# Fitting a minibinder to the strands of LSm3

The surface this binder covers is mostly β-strand, with nonpolar side chains lying among histidine and aspartate. It belongs to U6 snRNA-associated Sm-like protein LSm3, from leotiomyceta. The binder, a 78-residue miniprotein, lays its first helix across this surface and runs its fourth strand alongside one of the target's strands. All structures and binding effects described here are model predictions, and experiments might tell a different story.

Target sequence: MAEARDEGNAVSEPLDLVRLLLDEVVCVKLRGDRELKGRLHAYDSHCNLVLGDVEETIYVVDDEDDEDVKTVSKKSEMLFVRGDSVVLISPHAASF

Starting binder: SERERRYIEIVIKAREVGDRFVAENPNQSVKGEAEIELSDGRKFLLKFDYNVERKAILIDVFEKKGGEYYLIMVMKIN

Folding the sequences together gives this model.
């Protein structure tokens, strides 16, 4: 018997794609134009994630100068991400 | 937020167990089990599969409910 093949389930099971990214550095796009970069440590069946060595980029509008957008970088050693906030998960090396 | 703290604690404790397991078996691919207990008293069963050639541990995390184990989280560490 041949080794199991995964070709069909990659289309219909998004968690199978997430499994391929385990222990890889990923870019996670969240709702509200938030982006995270981190190593994917864990996921569950609801696409909740735990990321490591996380850098989050936050864009804020400066109230005193409403034409400027400031960037705030938050770093965390470990971060939980709610699955319902995830828009896209991609390998860090990929261009989305 | 209770789920958030629980998940992070699971990953931290599972990493500690996995790292110890690798240190004790550095040149051998092995499978193992361990139980972890969180600060709130909840217990989880880890089933880990260390592959020495990949230098990585795959960990399935199970919770016991009603006498049955349910997979709740999948992890990988190196």
């Amino acid at each position: 018997m041949a080794e199991a093949r995964d070709e069909g389930n990659a289309v219909s099971e998004p968690l199978d794609l997430v499994r391929l990214l385990l222990d890889e550095v990923v870019c996670v796009k969240l709702r509200g134009d938030r982006e995270l970069k981190g190593r994917l440590h864990a996921y569950d069946s609801h696409c909740n994630l735990v990321l490591g060595d996380v850098e989050e980029t936050i864009y804020v509008v400066d109230d005193e100068d409403d034409e400027d957008v400031k960037t705030v970088s938050k770093k965390s050693e470990m971060l939980f991400v709610r699955g319902d906030s995830v828009v896209l998960i991609s390998p860090h090396a990929a261009s989305f | 937020s209770e789920r958030e703290r629980r998940y992070i604690e699971i990953v931290i404790k599972a990493r500690e167990v996995g790292d110890r397991f690798v240190a004790e078996n550095p040149n051998q691919s092995v499978k193992g089990e361990a139980e972890i207990e969180l600060s709130d008293g909840r217990k989880f069963l880890l089933k880990f599969d260390y592959n020495v050639e990949r230098k990585a541990i795959l960990i399935d995390v199970f919770e016991k409910k009603g006498g049955e184990y349910y997979l709740i989280m999948v992890m990988k560490i190196n």

Each mutant carries one or two swaps and is compared with the working design, the best binder up to that point.

## Helix 1, from H41 to F80 on the target

The R15T mutant is predicted to bind more weakly. In the binder's first helix, R15 reaches out to form a hydrogen bond with the target's H41, while threonine makes no lasting contact with the target. It is probably too short to span the gap, and arginine stays.

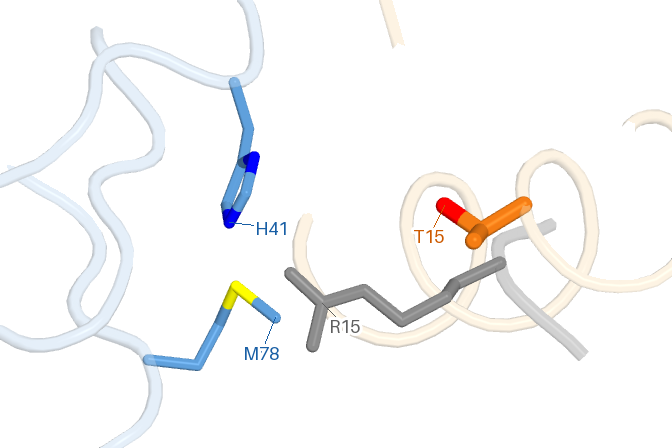
R15T near the target's H41 and M78, with the old side chain in gray, the new one in orange and target residues in blue. Throughout, dashed lines are the polar contacts of just the one model drawn; only those that persist from model to model count as bonds in the text.

Y7L, two turns earlier in the helix, is predicted to be strongly deleterious. The binder's Y7 lies against the target's D44, V50 and F80 and hydrogen-bonds to D44. With leucine there, the binder cannot be placed reliably on the target. Leucine is nonpolar but has neither a flat ring nor a hydroxyl, and either loss could matter.

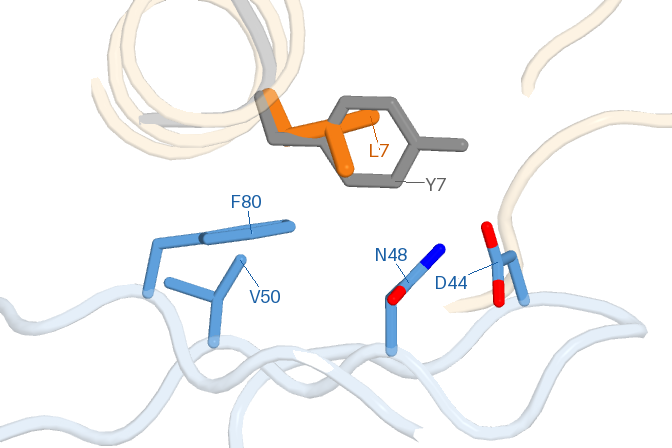
Y7L laid onto the earlier design's pose, with the target's D44, N48, V50 and F80.

With R3L, the binder is predicted to bind more tightly. Both arginine and leucine at this spot near the start of the helix rest against the target's F80. The partner is unchanged, so the gain may come from offering its aromatic ring a compact, wholly nonpolar neighbor. R3L enters the working design.

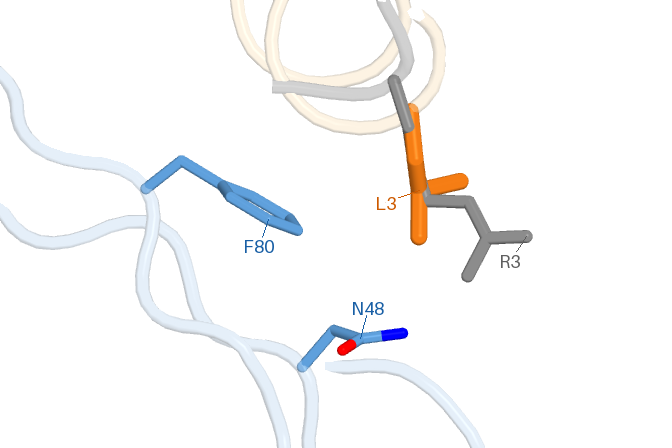
R3L beside the target's N48 and F80.

Next door, E4T is predicted to bind much more weakly. The binder's E4 also touches the target's F80, and threonine keeps that contact, so the contacts alone do not explain the drop. Glutamate's longer stem may cover the ring better, and it generally suits a helix better than β-branched threonine does.

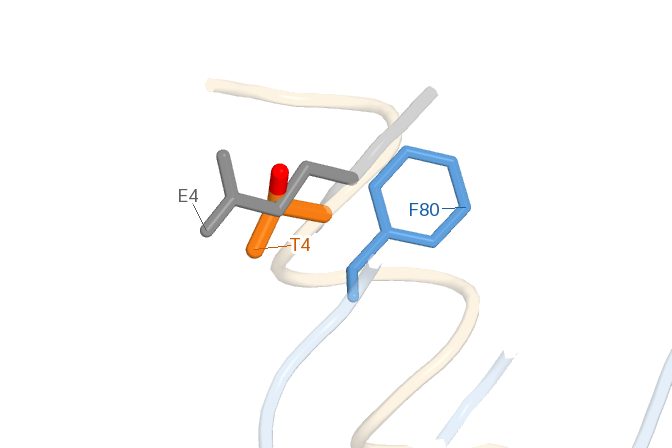
E4T next to the target's F80.

Combining L3I with E4D is predicted to be strongly deleterious. Both binder positions touch the target's F80 before and after, and the swaps look conservative. Yet isoleucine branches closer to the backbone than leucine, and aspartate is a carbon shorter than glutamate. Their effects cannot be separated, though a need for length at position 4 would fit both this mutant and E4T.

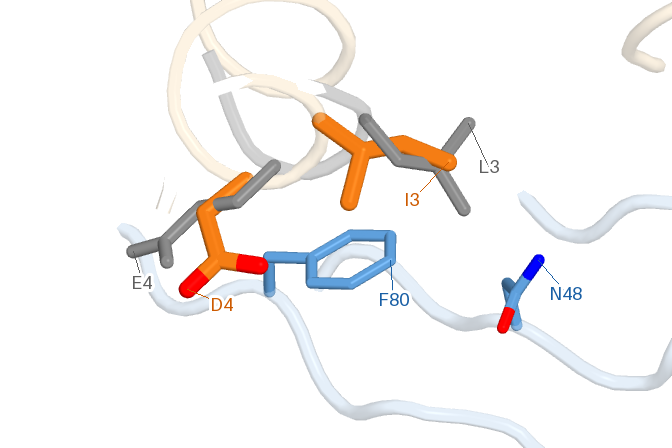
L3I and E4D with the target's N48 and F80.

## The binder's sheet and helix position 12

The pair I12P and V74K is predicted to be roughly neutral. In the helix, the binder's I12 only grazes the target's M78, and proline sits more fully against it, although proline usually strains a helix. On strand 4, V74 touches the target's Y43 and forms a backbone hydrogen bond with it, and lysine does the same. Backbone pairing needs no particular side chain, which may explain the tolerance. Neither swap is kept.

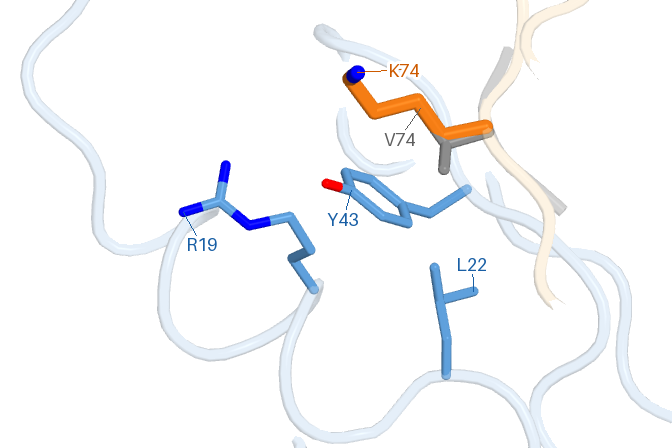
V74K with the target's R19, L22 and Y43.

A mutant carrying L58W and K65R, both on strand 3, is predicted to bind more tightly. The binder's L58 hardly reaches the target's R19 and L22, whereas tryptophan settles against both. Its broad ring is well suited to covering a leucine and the long stem of an arginine. Position 65 has no lasting target contact as lysine or arginine. Tryptophan is thus the likelier source of the gain, but it is never tested alone. Both swaps join the working design.

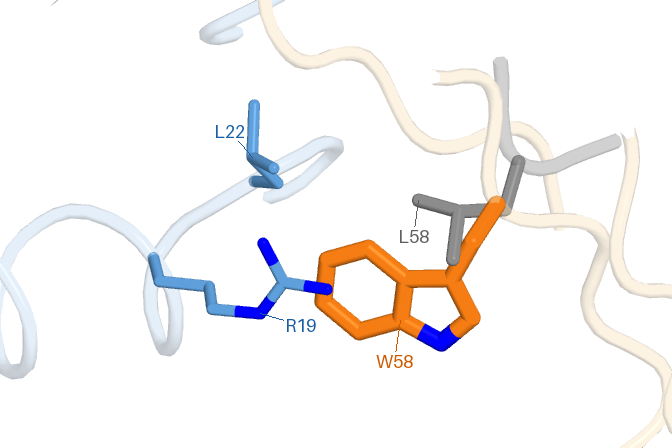
L58W beside the target's R19 and L22.

I12W together with V74E leaves predicted binding about the same. The binder's I12, which in the current working design rests against the target's M78, becomes a tryptophan that touches E77 as well. Glutamate at 74 keeps the backbone pairing and contact with the target's Y43, and adds a hydrogen bond to Y43 and a salt bridge to R19. These additions bring no net gain, perhaps because the polar groups are already well served by water, or because the two swaps offset each other. The working design is unchanged.

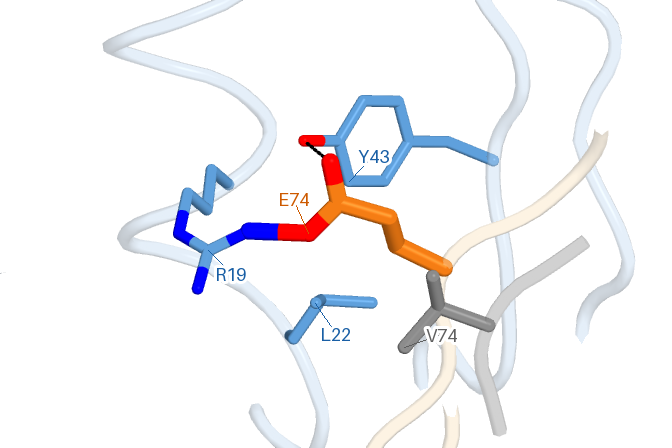
V74E with the target's R19, L22 and Y43.

## The helix face over the target's V50 and M78

The double mutant L3V and V11E is predicted to bind much more weakly. In the working design, L3 touches the target's F80, and V11 nestles among H41, V50 and M78. The mutant has no dependable binding position, so its contacts are unknown. Placing a charge in the largely nonpolar site at 11 is a plausible cause, but the shorter side chain at 3 may contribute.

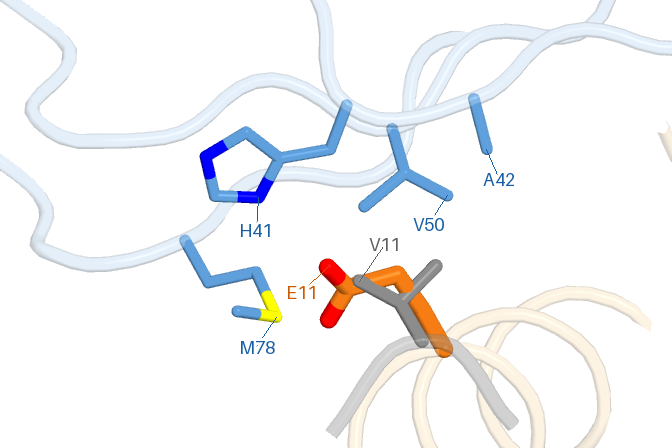
V11E with the target's H41, A42, V50 and M78.

On its own, V11Y is predicted to be strongly deleterious. Tyrosine keeps valine's neighbors on the target, H41, V50 and M78, while also reaching A42 and hydrogen-bonding to H41. Elsewhere, the binder's Y7 picks up the target's N48 and the binder's D60 forms a salt bridge with the target's R19, but I12 loses M78. These scattered changes suggest that the large ring shifts how the binder sits. A longer set of contacts need not mean a better fit.

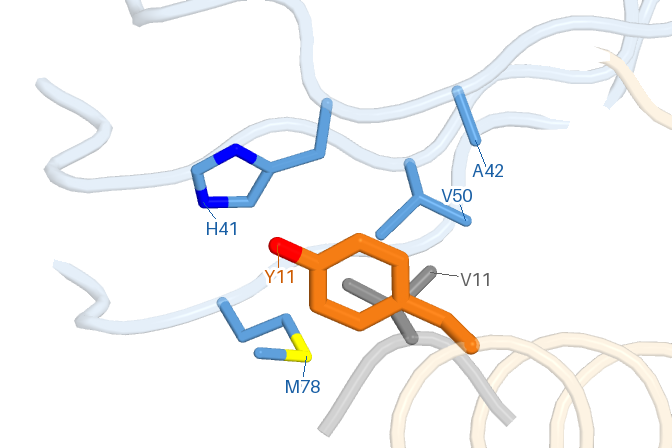
V11Y among the target's H41, A42, V50 and M78.

For Y7I, the prediction is much weaker binding. The swap removes the tyrosine that hydrogen-bonds to the target's D44 and lies against D44, V50 and F80, and no reliable placement of the binder emerges. Isoleucine echoes leucine here, suggesting that nonpolar bulk alone cannot replace tyrosine. Whether the ring or the hydroxyl matters more remains open.

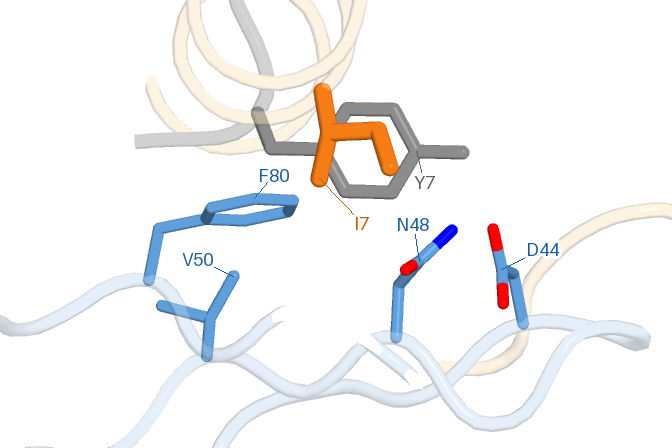
Y7I with the target's D44, N48, V50 and F80.

The I8F mutant is predicted to bind more weakly. The binder's I8 sits against the target's M78 and F80, and phenylalanine extends that footprint to V50 and L79. The wider reach does not pay, possibly because a flat ring fits this spot less well than a compact, branched side chain.

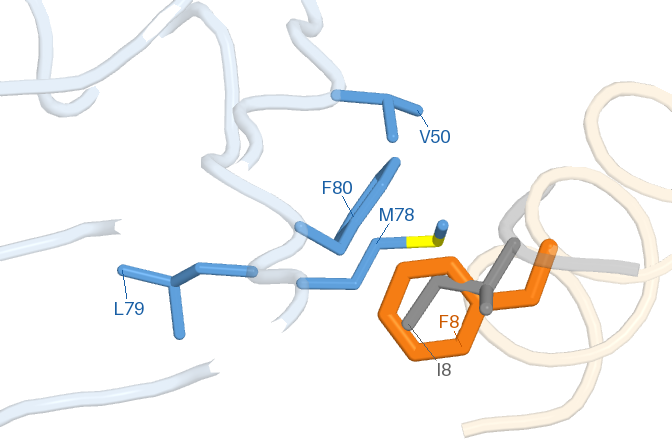
I8F against the target's V50, M78, L79 and F80.

At the same position, I8M is predicted to be strongly deleterious. Methionine touches the target's M78 and F80 just as isoleucine does, but the binder's V11 loses contact with the target's H41. A flexible, unbranched chain may seat the helix less well. Together with I8F, this suggests that isoleucine's shape matters as well as its nonpolar character.

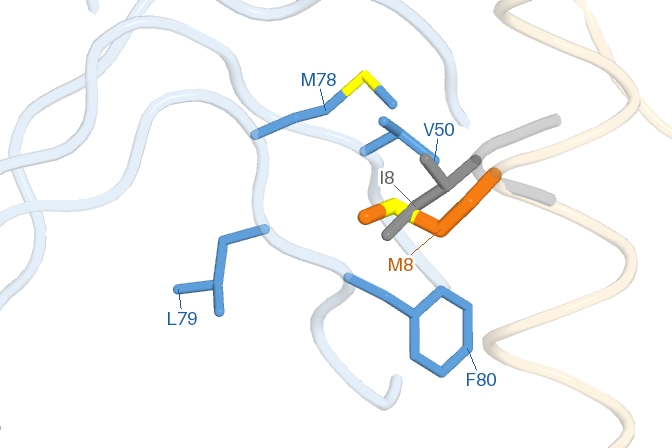
I8M against the target's V50, M78, L79 and F80.

## Strand 4 beside the target's A42

With M73V and V74T, the binder is predicted to bind much more weakly. Its M73 rests against the target's A42, while the shorter valine only skims A42, Y43 and D44. Threonine at 74 preserves both the backbone hydrogen bond and the contact with the target's Y43. Since lysine and glutamate at 74 appear in neutral mutants, suspicion falls on the loss of methionine, although this pair cannot establish that.

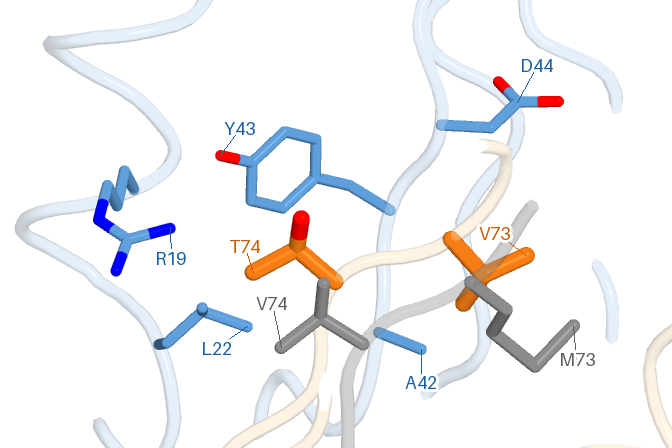
M73V and V74T with the target's R19, L22, A42, Y43 and D44.

I12M paired with M73F is predicted to be strongly deleterious. Methionine at 12 only brushes the target's M78, where isoleucine makes firmer contact. Phenylalanine at 73 keeps the target's A42 and adds Y43 and V50. Its rigid ring may crowd a space that flexible methionine fits, which would be consistent with valine being too short, but the swap at 12 could share the blame.

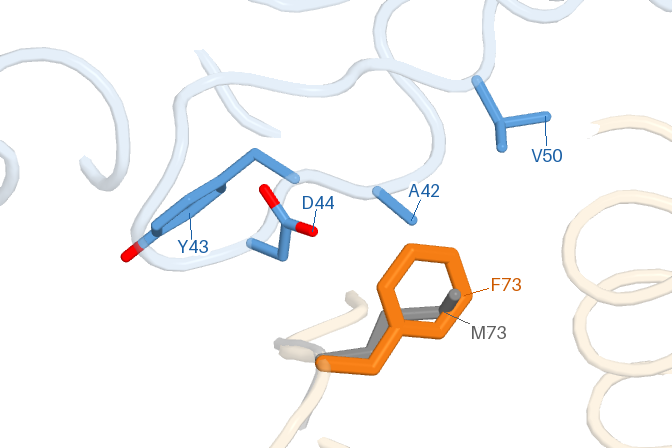
M73F with the target's A42, Y43, D44 and V50.

## Further along helix 1

D19F is predicted to be beneficial. Neither aspartate nor phenylalanine at the binder's position 19 makes lasting contact with the target, so the contacts do not explain the gain. An effect within the binder is possible, since aspartate is generally a poor fit in the body of a helix. The swap is carried forward.

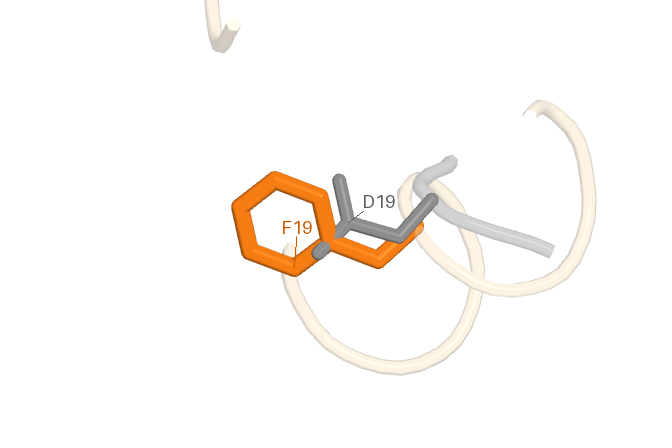
D19F, with no target residue close enough to be drawn.

## What the LSm3 surface asks of a binder

The best design overall carries R3L, D19F, L58W and K65R. It is predicted to bind much more tightly than the starting binder, and its interface is modelled with confidence.

Final binder: SELERRYIEIVIKAREVGFRFVAENPNQSVKGEAEIELSDGRKFLLKFDYNVERKAIWIDVFEKRGGEYYLIMVMKIN

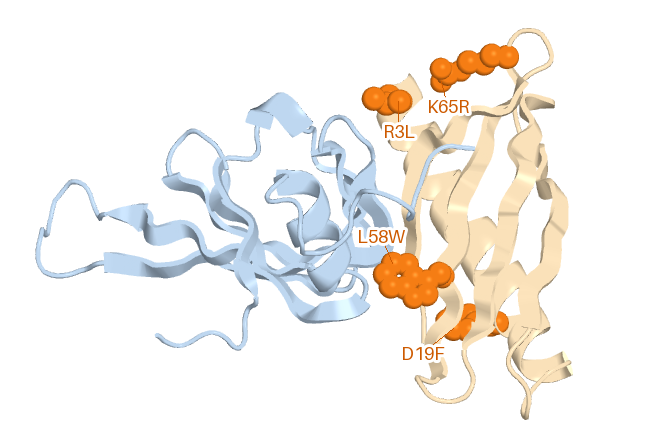
The whole final complex, with the target in pale blue, the binder in pale orange and side chains that differ from the start as orange spheres.

The predictions favor a closely fitted helix face. On the binder, that means leucine at 3 and glutamate at 4 against the target's F80, tyrosine at 7 bonding to D44, compact isoleucine at 8 against M78 and F80, small nonpolar valine at 11 by V50, and long arginine at 15 reaching H41.

In the binder's sheet, they favor keeping the backbone of position 74 paired with the target's Y43 and, on evidence from double mutants only, methionine at 73 against A42 and tryptophan at 58 over R19 and L22. The binder's M75 and K76 also line the interface but are untested. Positions 12 and 74 appear more forgiving, and phenylalanine at 19 is favored without a direct contact.

The predictions argue against aliphatic stand-ins for the binder's Y7, shorter side chains at 4 or 15, methionine at 8, aromatic rings at 8 or 11, and probably a charge at 11. On this surface, they tend to reward the fit of a side chain more than the extent of its contacts.